Q: What surface of the target does this binder cover?

A: A helical patch on a GGDEF domain-containing protein from Paeniclostridium sordellii, where a phenylalanine and a tyrosine lie among charged side chains. The structures and outcomes here are all computed, by predicting each complex and assessing its interface, and none is measured.

Q: The target sequence is: MEERLRDLSYKDILTGLYNRTYFEEKISEIKKSDSFSIGVVIGDIDGLKKVNDTLGHIEGDNFIKSIANILKETCGDKGIVFRWGGDEFISLLIDVDEDDCKKYVDKVNLVCKNRYYKNLKVSISQGYSIFNEKSDIDKVLREADFMLYKDKKEPAK

The starting minibinder, 65 residues long, is: MKTREELIREAMDFFFENIYDLQELPAKAAFADGLIAESGDPELAAQLAELYEDVKEYLEERARR

Predicted starting complex, target first:
Amino acid sequence: MEERLRDLSYKDILTGLYNRTYFEEKISEIKKSDSFSIGVVIGDIDGLKKVNDTLGHIEGDNFIKSIANILKETCGDKGIVFRWGGDEFISLLIDVDEDDCKKYVDKVNLVCKNRYYKNLKVSISQGYSIFNEKSDIDKVLREADFMLYKDKKEPAK
Amino acid sequence: MKTREELIREAMDFFFENIYDLQELPAKAAFADGLIAESGDPELAAQLAELYEDVKEYLEERARR
Repeated sequence: MEERLRDLSYKDILTGLYNRTYFEEKISEIKKSDSFSIGVVIGDIDGLKKVNDTLGHIEGDNFIKSIANILKETCGDKGIVFRWGGDEFISLLIDVDEDDCKKYVDKVNLVCKNRYYKNLKVSISQGYSIFNEKSDIDKVLREADFMLYKDKKEPAK
Repeated sequence: MKTREELIREAMDFFFENIYDLQELPAKAAFADGLIAESGDPELAAQLAELYEDVKEYLEERARR
């Protein structure tokens, strides 16, 4: 009973991903370890406003679900995917380094390249940084957000 | 001797130390200049200049929010 109620409070209803509340609890849990290396990958849906404006919010929701499924499939058992906000996602990759984060990002991009939702190109901008016992999660998130910003500004992916 | 990649990481760490205050930009530029002088590496100079401009643009964008 209690475990099921916690599941409901930690899940995003639209996507079935974990929500921001669970992300914060997971970070607190990770910090209890003496040593860790976590890939923090931030993703932001490209063109969601255009989808909403052109096709309506129901199709926008389906577009979000499509990207959520890509992230979940690509992450697999290696980590946990969270819906952070409306069009923002975070993946926590367990026991990884920067090269592993790059491989994850490249794989997500490859899957997006081969996947469409109702003739709409699926695209996500990404940034990453490493969270370990020597770092501050807020600084890690800012570094990932900076990389995300740069990724959004590149003309072709 | 520190690698170019290690020096770029040090610049990133300093640039993202707390406080998104645009008045801190001269200090960030001075820190990068110090790394360039210490290394004597012209390619580092080019990369840090690009990094600084990217960070400045990013902070200006975030300040508008």

Is aspartate in place of Glu43, in the binder's third helix, a gain or a loss for binding?

A: Seemingly neither, by the prediction. The starting design has no reliable placement on the target, and the shorter acid finds no lasting contact. The template, meaning the best design so far, on which each candidate is built, stays as it is.

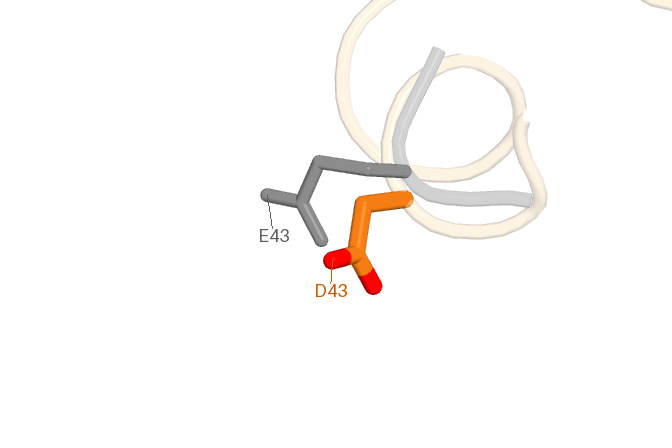
Aspartate in place of Glu43, with the old side chain gray and the new one orange; target residues, blue in these close-ups, are here too distant to draw. Dashes in these pictures mark polar contacts in a single prediction; the text counts only contacts that most of the models share.

Q: Is binding diminished with histidine in place of Phe16, in the first helix?

A: Yes, it is predicted to be. Histidine is smaller and more polar than phenylalanine, but neither design docks convincingly, so no particular contact can be blamed.

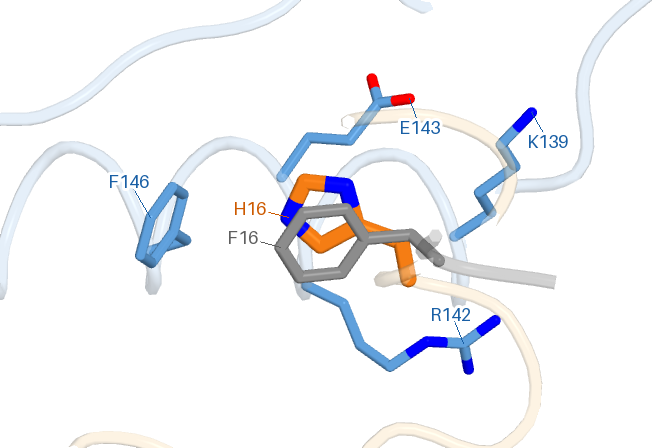
Histidine in place of Phe16, with target Lys139, Arg142, Glu143 and Phe146.

Q: True or false: threonine in place of Asp13, aspartate in place of Phe16 and lysine in place of Tyr20 together make a weaker binder.

A: True, predicted binding weakens. These mutations, in the first helix and the following loop, remove two aromatic rings. The placement remains uncertain, and their effects cannot be separated.

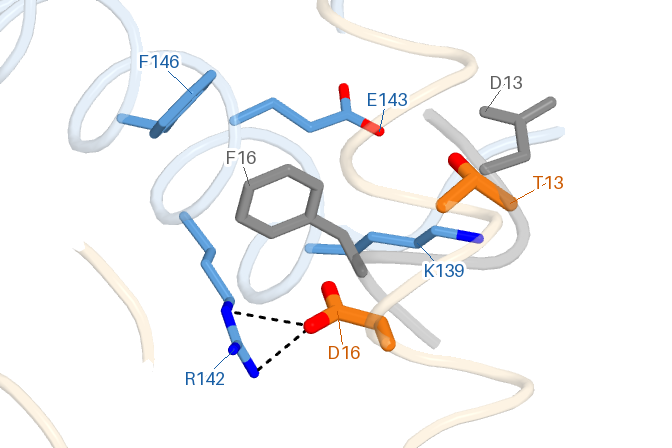
Aspartate in place of Phe16 and threonine in place of Asp13, with target Lys139, Arg142, Glu143 and Phe146.

Q: Hypothetically, would valine in place of Leu51, phenylalanine in place of Val55 and alanine in place of Glu61 make binding worse or better?

A: Neither, as modelled. Reshaping the third helix this way still leaves the binder without a trustworthy position, and the mutations are dropped.

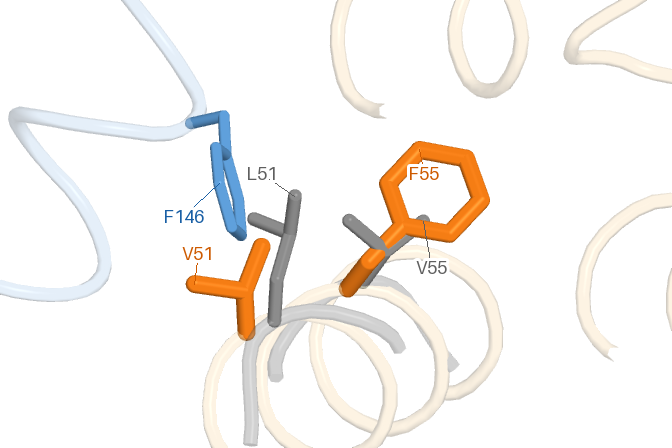
Phenylalanine in place of Val55 and valine in place of Leu51, with target Phe146.

Q: Does arginine in place of Tyr58 do anything to binding at all?

A: Yes, it weakens predicted binding. An aromatic ring on the third helix gives way to a flexible, positive side chain. With both placements doubtful, contacts cannot explain the loss.

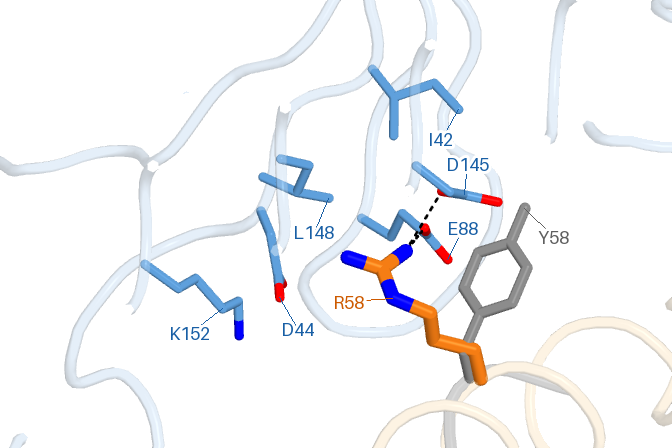
Arginine in place of Tyr58, with the old binder overlaid on the new pose and target Ile42, Asp44, Glu88, Asp145, Leu148 and Lys152.

Q: Is phenylalanine in place of Asp13 expected to increase affinity?

A: No, a decrease is expected. The first helix trades a small acid for a bulky hydrophobic ring, and the docking is again too uncertain to show why that hurts. The starting design remains the template.

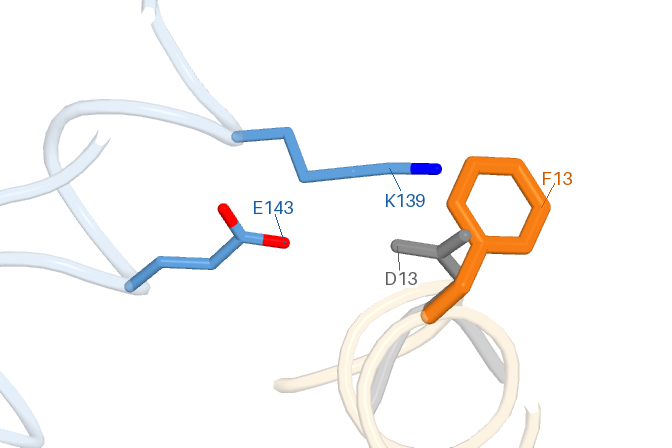
Phenylalanine in place of Asp13, with target Lys139 and Glu143.

Q: In your view, is leucine in place of Arg62 a gain or a loss?

A: A predicted gain. The binder now has a credible placement, with Leu62, late in the third helix, resting against target Arg142. The old arginine may have repelled that positive residue, whereas leucine can lie along its hydrocarbon stem. This candidate becomes the template.

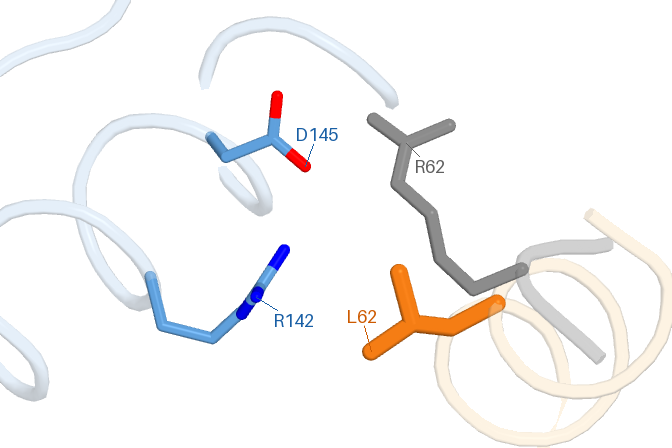
Leucine in place of Arg62, with target Arg142 and Asp145.

Q: Is binding diminished with valine in place of Arg65, at the binder's tail?

A: Yes, computed binding falls. Arg65 forms a salt bridge with target Asp145, despite lying near the like charge of target Arg142. Valine holds no consistent contact, which suggests the bridge is worth more than the repulsion costs. Arg65 stays.

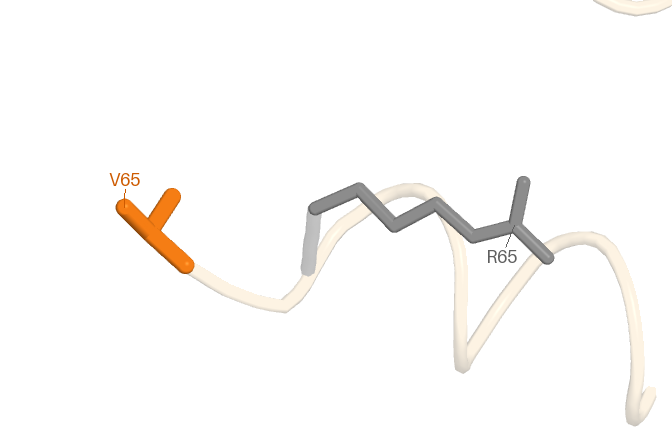
Valine in place of Arg65, with the old binder overlaid on the new pose and no target residue near enough to draw.

Q: True or false: phenylalanine in place of Lys28, in the second helix, weakens binding.

A: False, predicted binding becomes far stronger. Neither side chain keeps contact with the target, so the effect looks indirect, perhaps through how the binder's helices settle together.

Elsewhere, binder Phe15 now meets target Phe146, binder Phe16 gains a backbone hydrogen bond to target Arg142, and binder Glu17 leans on target Lys139. In exchange, binder Arg9 loses its salt bridge to target Glu98, while target Arg142 loses packing from binder Ile19 and a hydrogen bond from binder Tyr20. Phe28 joins Leu62 in the template.

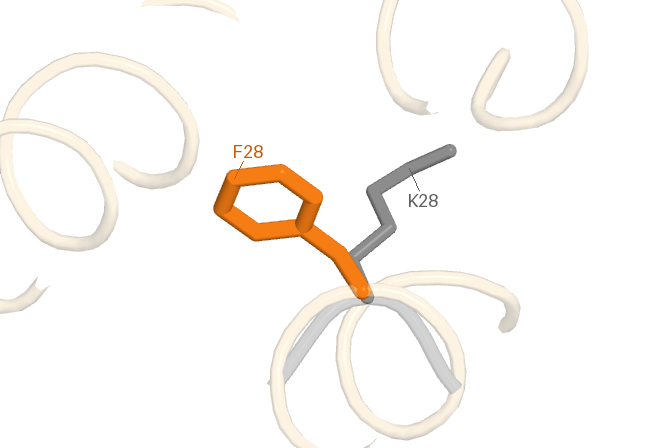
Phenylalanine in place of Lys28, with the old binder overlaid on the new pose and no target residue within drawing range.

Q: Would aspartate in place of Phe16, alone this time, make this template worse or better at binding?

A: Far worse, in the prediction. Phe16 nestles among target Lys139, Arg142, Glu143 and Phe146 and makes that backbone hydrogen bond. Aspartate loses all of this and puts a negative charge beside target Glu143. New contacts from binder Arg9, Met12 and Phe15 do not compensate. Though ringed by charges, the site seems to want a hydrophobic group against its side-chain stems and aromatic ring.

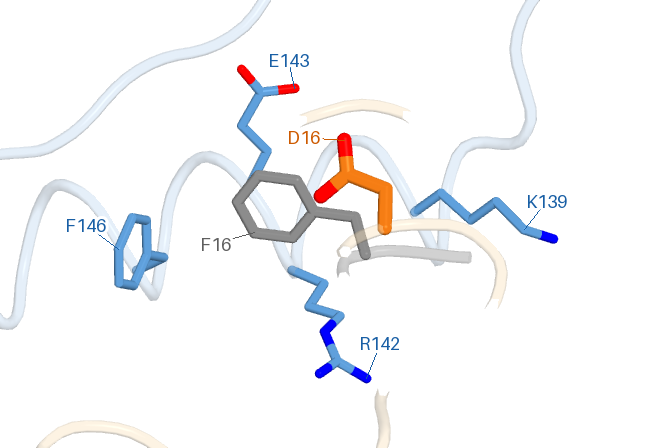
Aspartate in place of Phe16, with target Lys139, Arg142, Glu143 and Phe146.

Q: Does tyrosine in place of Ile19 affect binding at all?

A: Yes, it greatly weakens modelled binding. Ile19, in the loop after the first helix, makes a backbone hydrogen bond to target Arg142. Tyrosine has no stable contact, and binder Phe15 also leaves target Phe146. The larger side chain may shift the loop, which would explain how it breaks a backbone interaction. Ile19 stays.

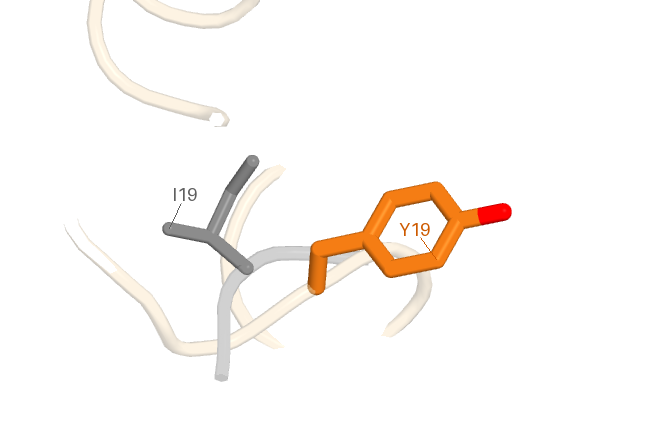
Tyrosine in place of Ile19, with no target residue close enough to show.

Q: Is aspartate in place of Glu61 expected to raise affinity?

A: No, little change is expected. Both acids lie against target Tyr149 from the third helix, so the extra length of glutamate appears unnecessary. The template is unchanged.

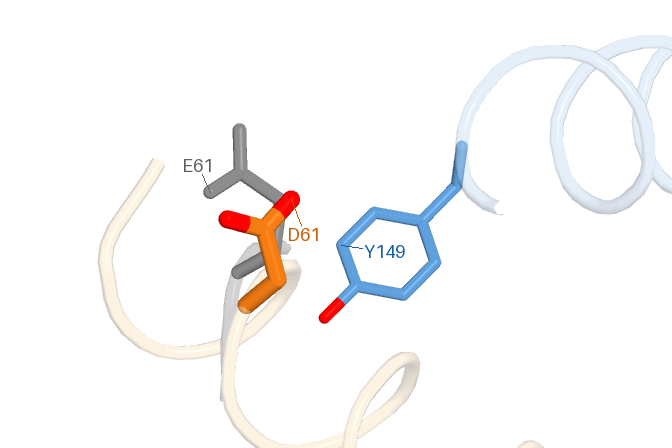
Aspartate in place of Glu61, with target Tyr149.

Q: Is valine in place of Asp21 a gain or a loss?

A: Seemingly a wash, as computed. Neither residue engages the target steadily from this loop position. A salt bridge appears between binder Asp13 and target Lys139 without a clear overall benefit, and the mutation is not kept.

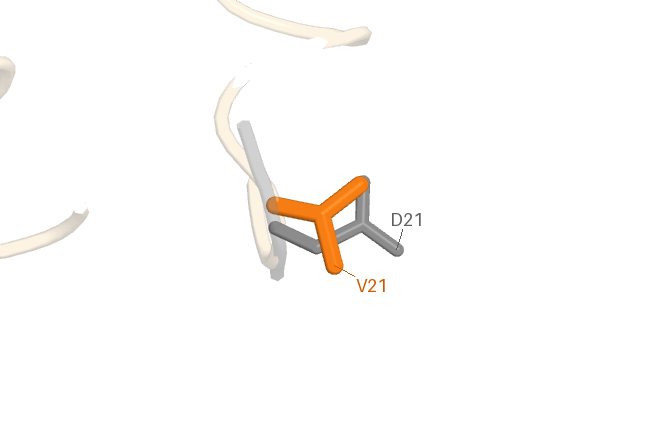
Valine in place of Asp21, with no target residue near enough to appear.

Q: Is binding diminished with lysine in place of Met12, aspartate in place of Gln23 and glycine in place of Val55, one in each helix?

A: No, it is predicted to be enhanced. Met12 and Val55 both press against target Phe146, whereas Gly55 only grazes it and Lys12 just brushes target Glu143. Position 23 has no lasting contact either way.

Salt bridges form from binder Arg9 to target Glu143 and from binder Asp13 to target Lys139, although Arg9 also nears that lysine's positive charge. Binder Glu17 loses its bridge to target Lys139, and binder Phe15 and Glu57 come away from target Phe146 and Tyr149, respectively. The new charge pairing may outweigh the lost packing, but the contacts do not settle this, and no single mutation can take the credit. All three enter the template.

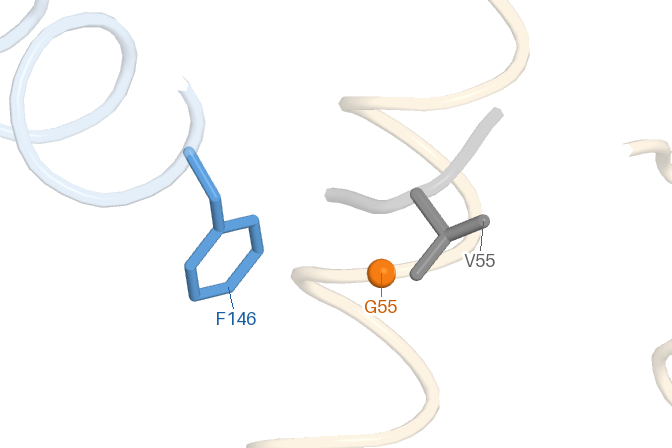
Glycine in place of Val55, with target Phe146.

Q: True or false: valine in place of Phe16 makes a weaker binder.

A: True, and far weaker by the prediction. Valine keeps the backbone hydrogen bond and still touches target Lys139 and Glu143, but no longer packs against target Arg142 or Phe146. Target Lys139 also switches its salt bridge from binder Asp13 to Glu17. Hydrophobic character alone seems insufficient without the reach and flat face of the ring, and Phe16 stays.

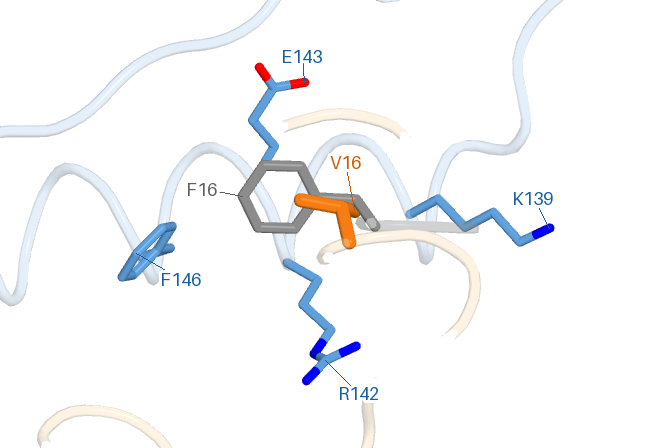
Valine in place of Phe16, with target Lys139, Arg142, Glu143 and Phe146.

Q: Hypothetically, would histidine in place of Glu61 make binding worse or better?

A: Neither, in the model. Histidine sits against target Tyr149 as glutamate does, and binder Glu57 regains contact with that ring. Position 61 appears not to need a negative charge, but the template keeps its glutamate.

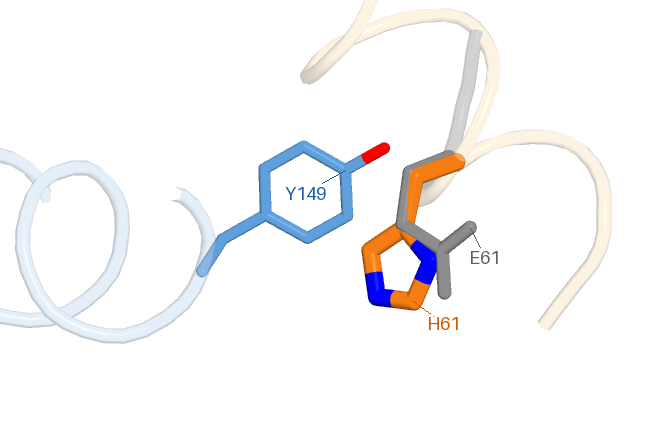
Histidine in place of Glu61, with target Tyr149.

Q: Does methionine in place of Leu62 do anything to binding?

A: Not really, it is predicted to be neutral. In this template Leu62 only skims target Asp145, and methionine does the same. Either hydrophobic side chain seems adequate at this edge of the interface, and leucine is retained.

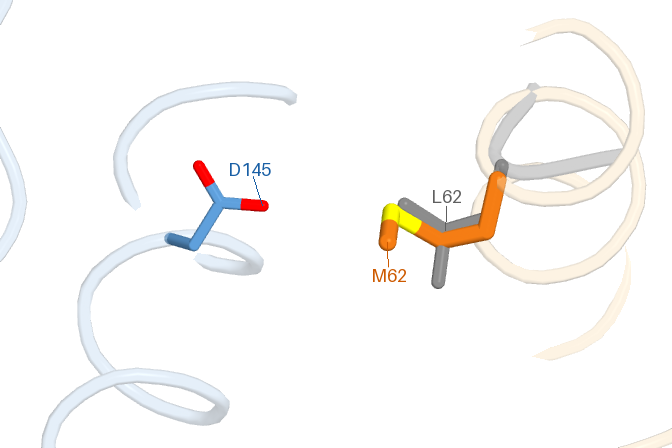
Methionine in place of Leu62, with target Asp145.

Q: Which design is best overall?

A: The current template, carrying Lys12, Asp23, Phe28, Gly55 and Leu62. Its predicted binding is far better than that of the starting design, and its interface is modelled with confidence.

Its sequence is: MKTREELIREAKDFFFENIYDLDELPAFAAFADGLIAESGDPELAAQLAELYEDGKEYLEELARR

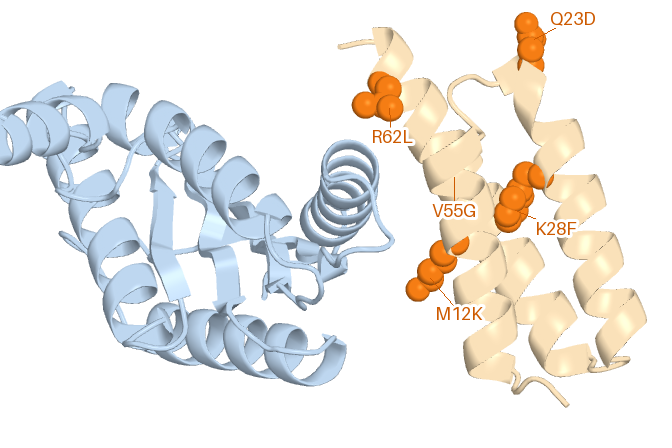
The whole final complex, with the target pale blue, the binder pale orange and the side chains that differ from the start as orange spheres.

Q: What does this target want from a binder?

A: The predictions favor phenylalanine at binder position 16, lying among target Lys139, Arg142, Glu143 and Phe146. They also favor isoleucine at 19, with its backbone hydrogen bond to target Arg142, and arginine at 65, paired with target Asp145. Phenylalanine at 28 helps greatly, apparently indirectly. Position 62 suits leucine or methionine, while 61 accepts glutamate, aspartate or histidine against target Tyr149.

In the final model, binder Leu51, Asp54 and Tyr58 cover target Phe146, and Tyr58 also hydrogen-bonds to target Asp145 and rests on target Tyr149. Around them, binder Arg9, Asp13, Asp54 and Glu57 pair with target Glu143, Lys139, Lys150 and Lys153, respectively, though the worth of each bridge is not isolated.

The predictions disfavor histidine, aspartate or valine at 16, tyrosine at 19 and valine at 65, as well as phenylalanine at 13 and arginine at 58 or 62 in the poorly docked starting design. Overall, they favor aromatic packing around target Phe146, bordered by complementary charges.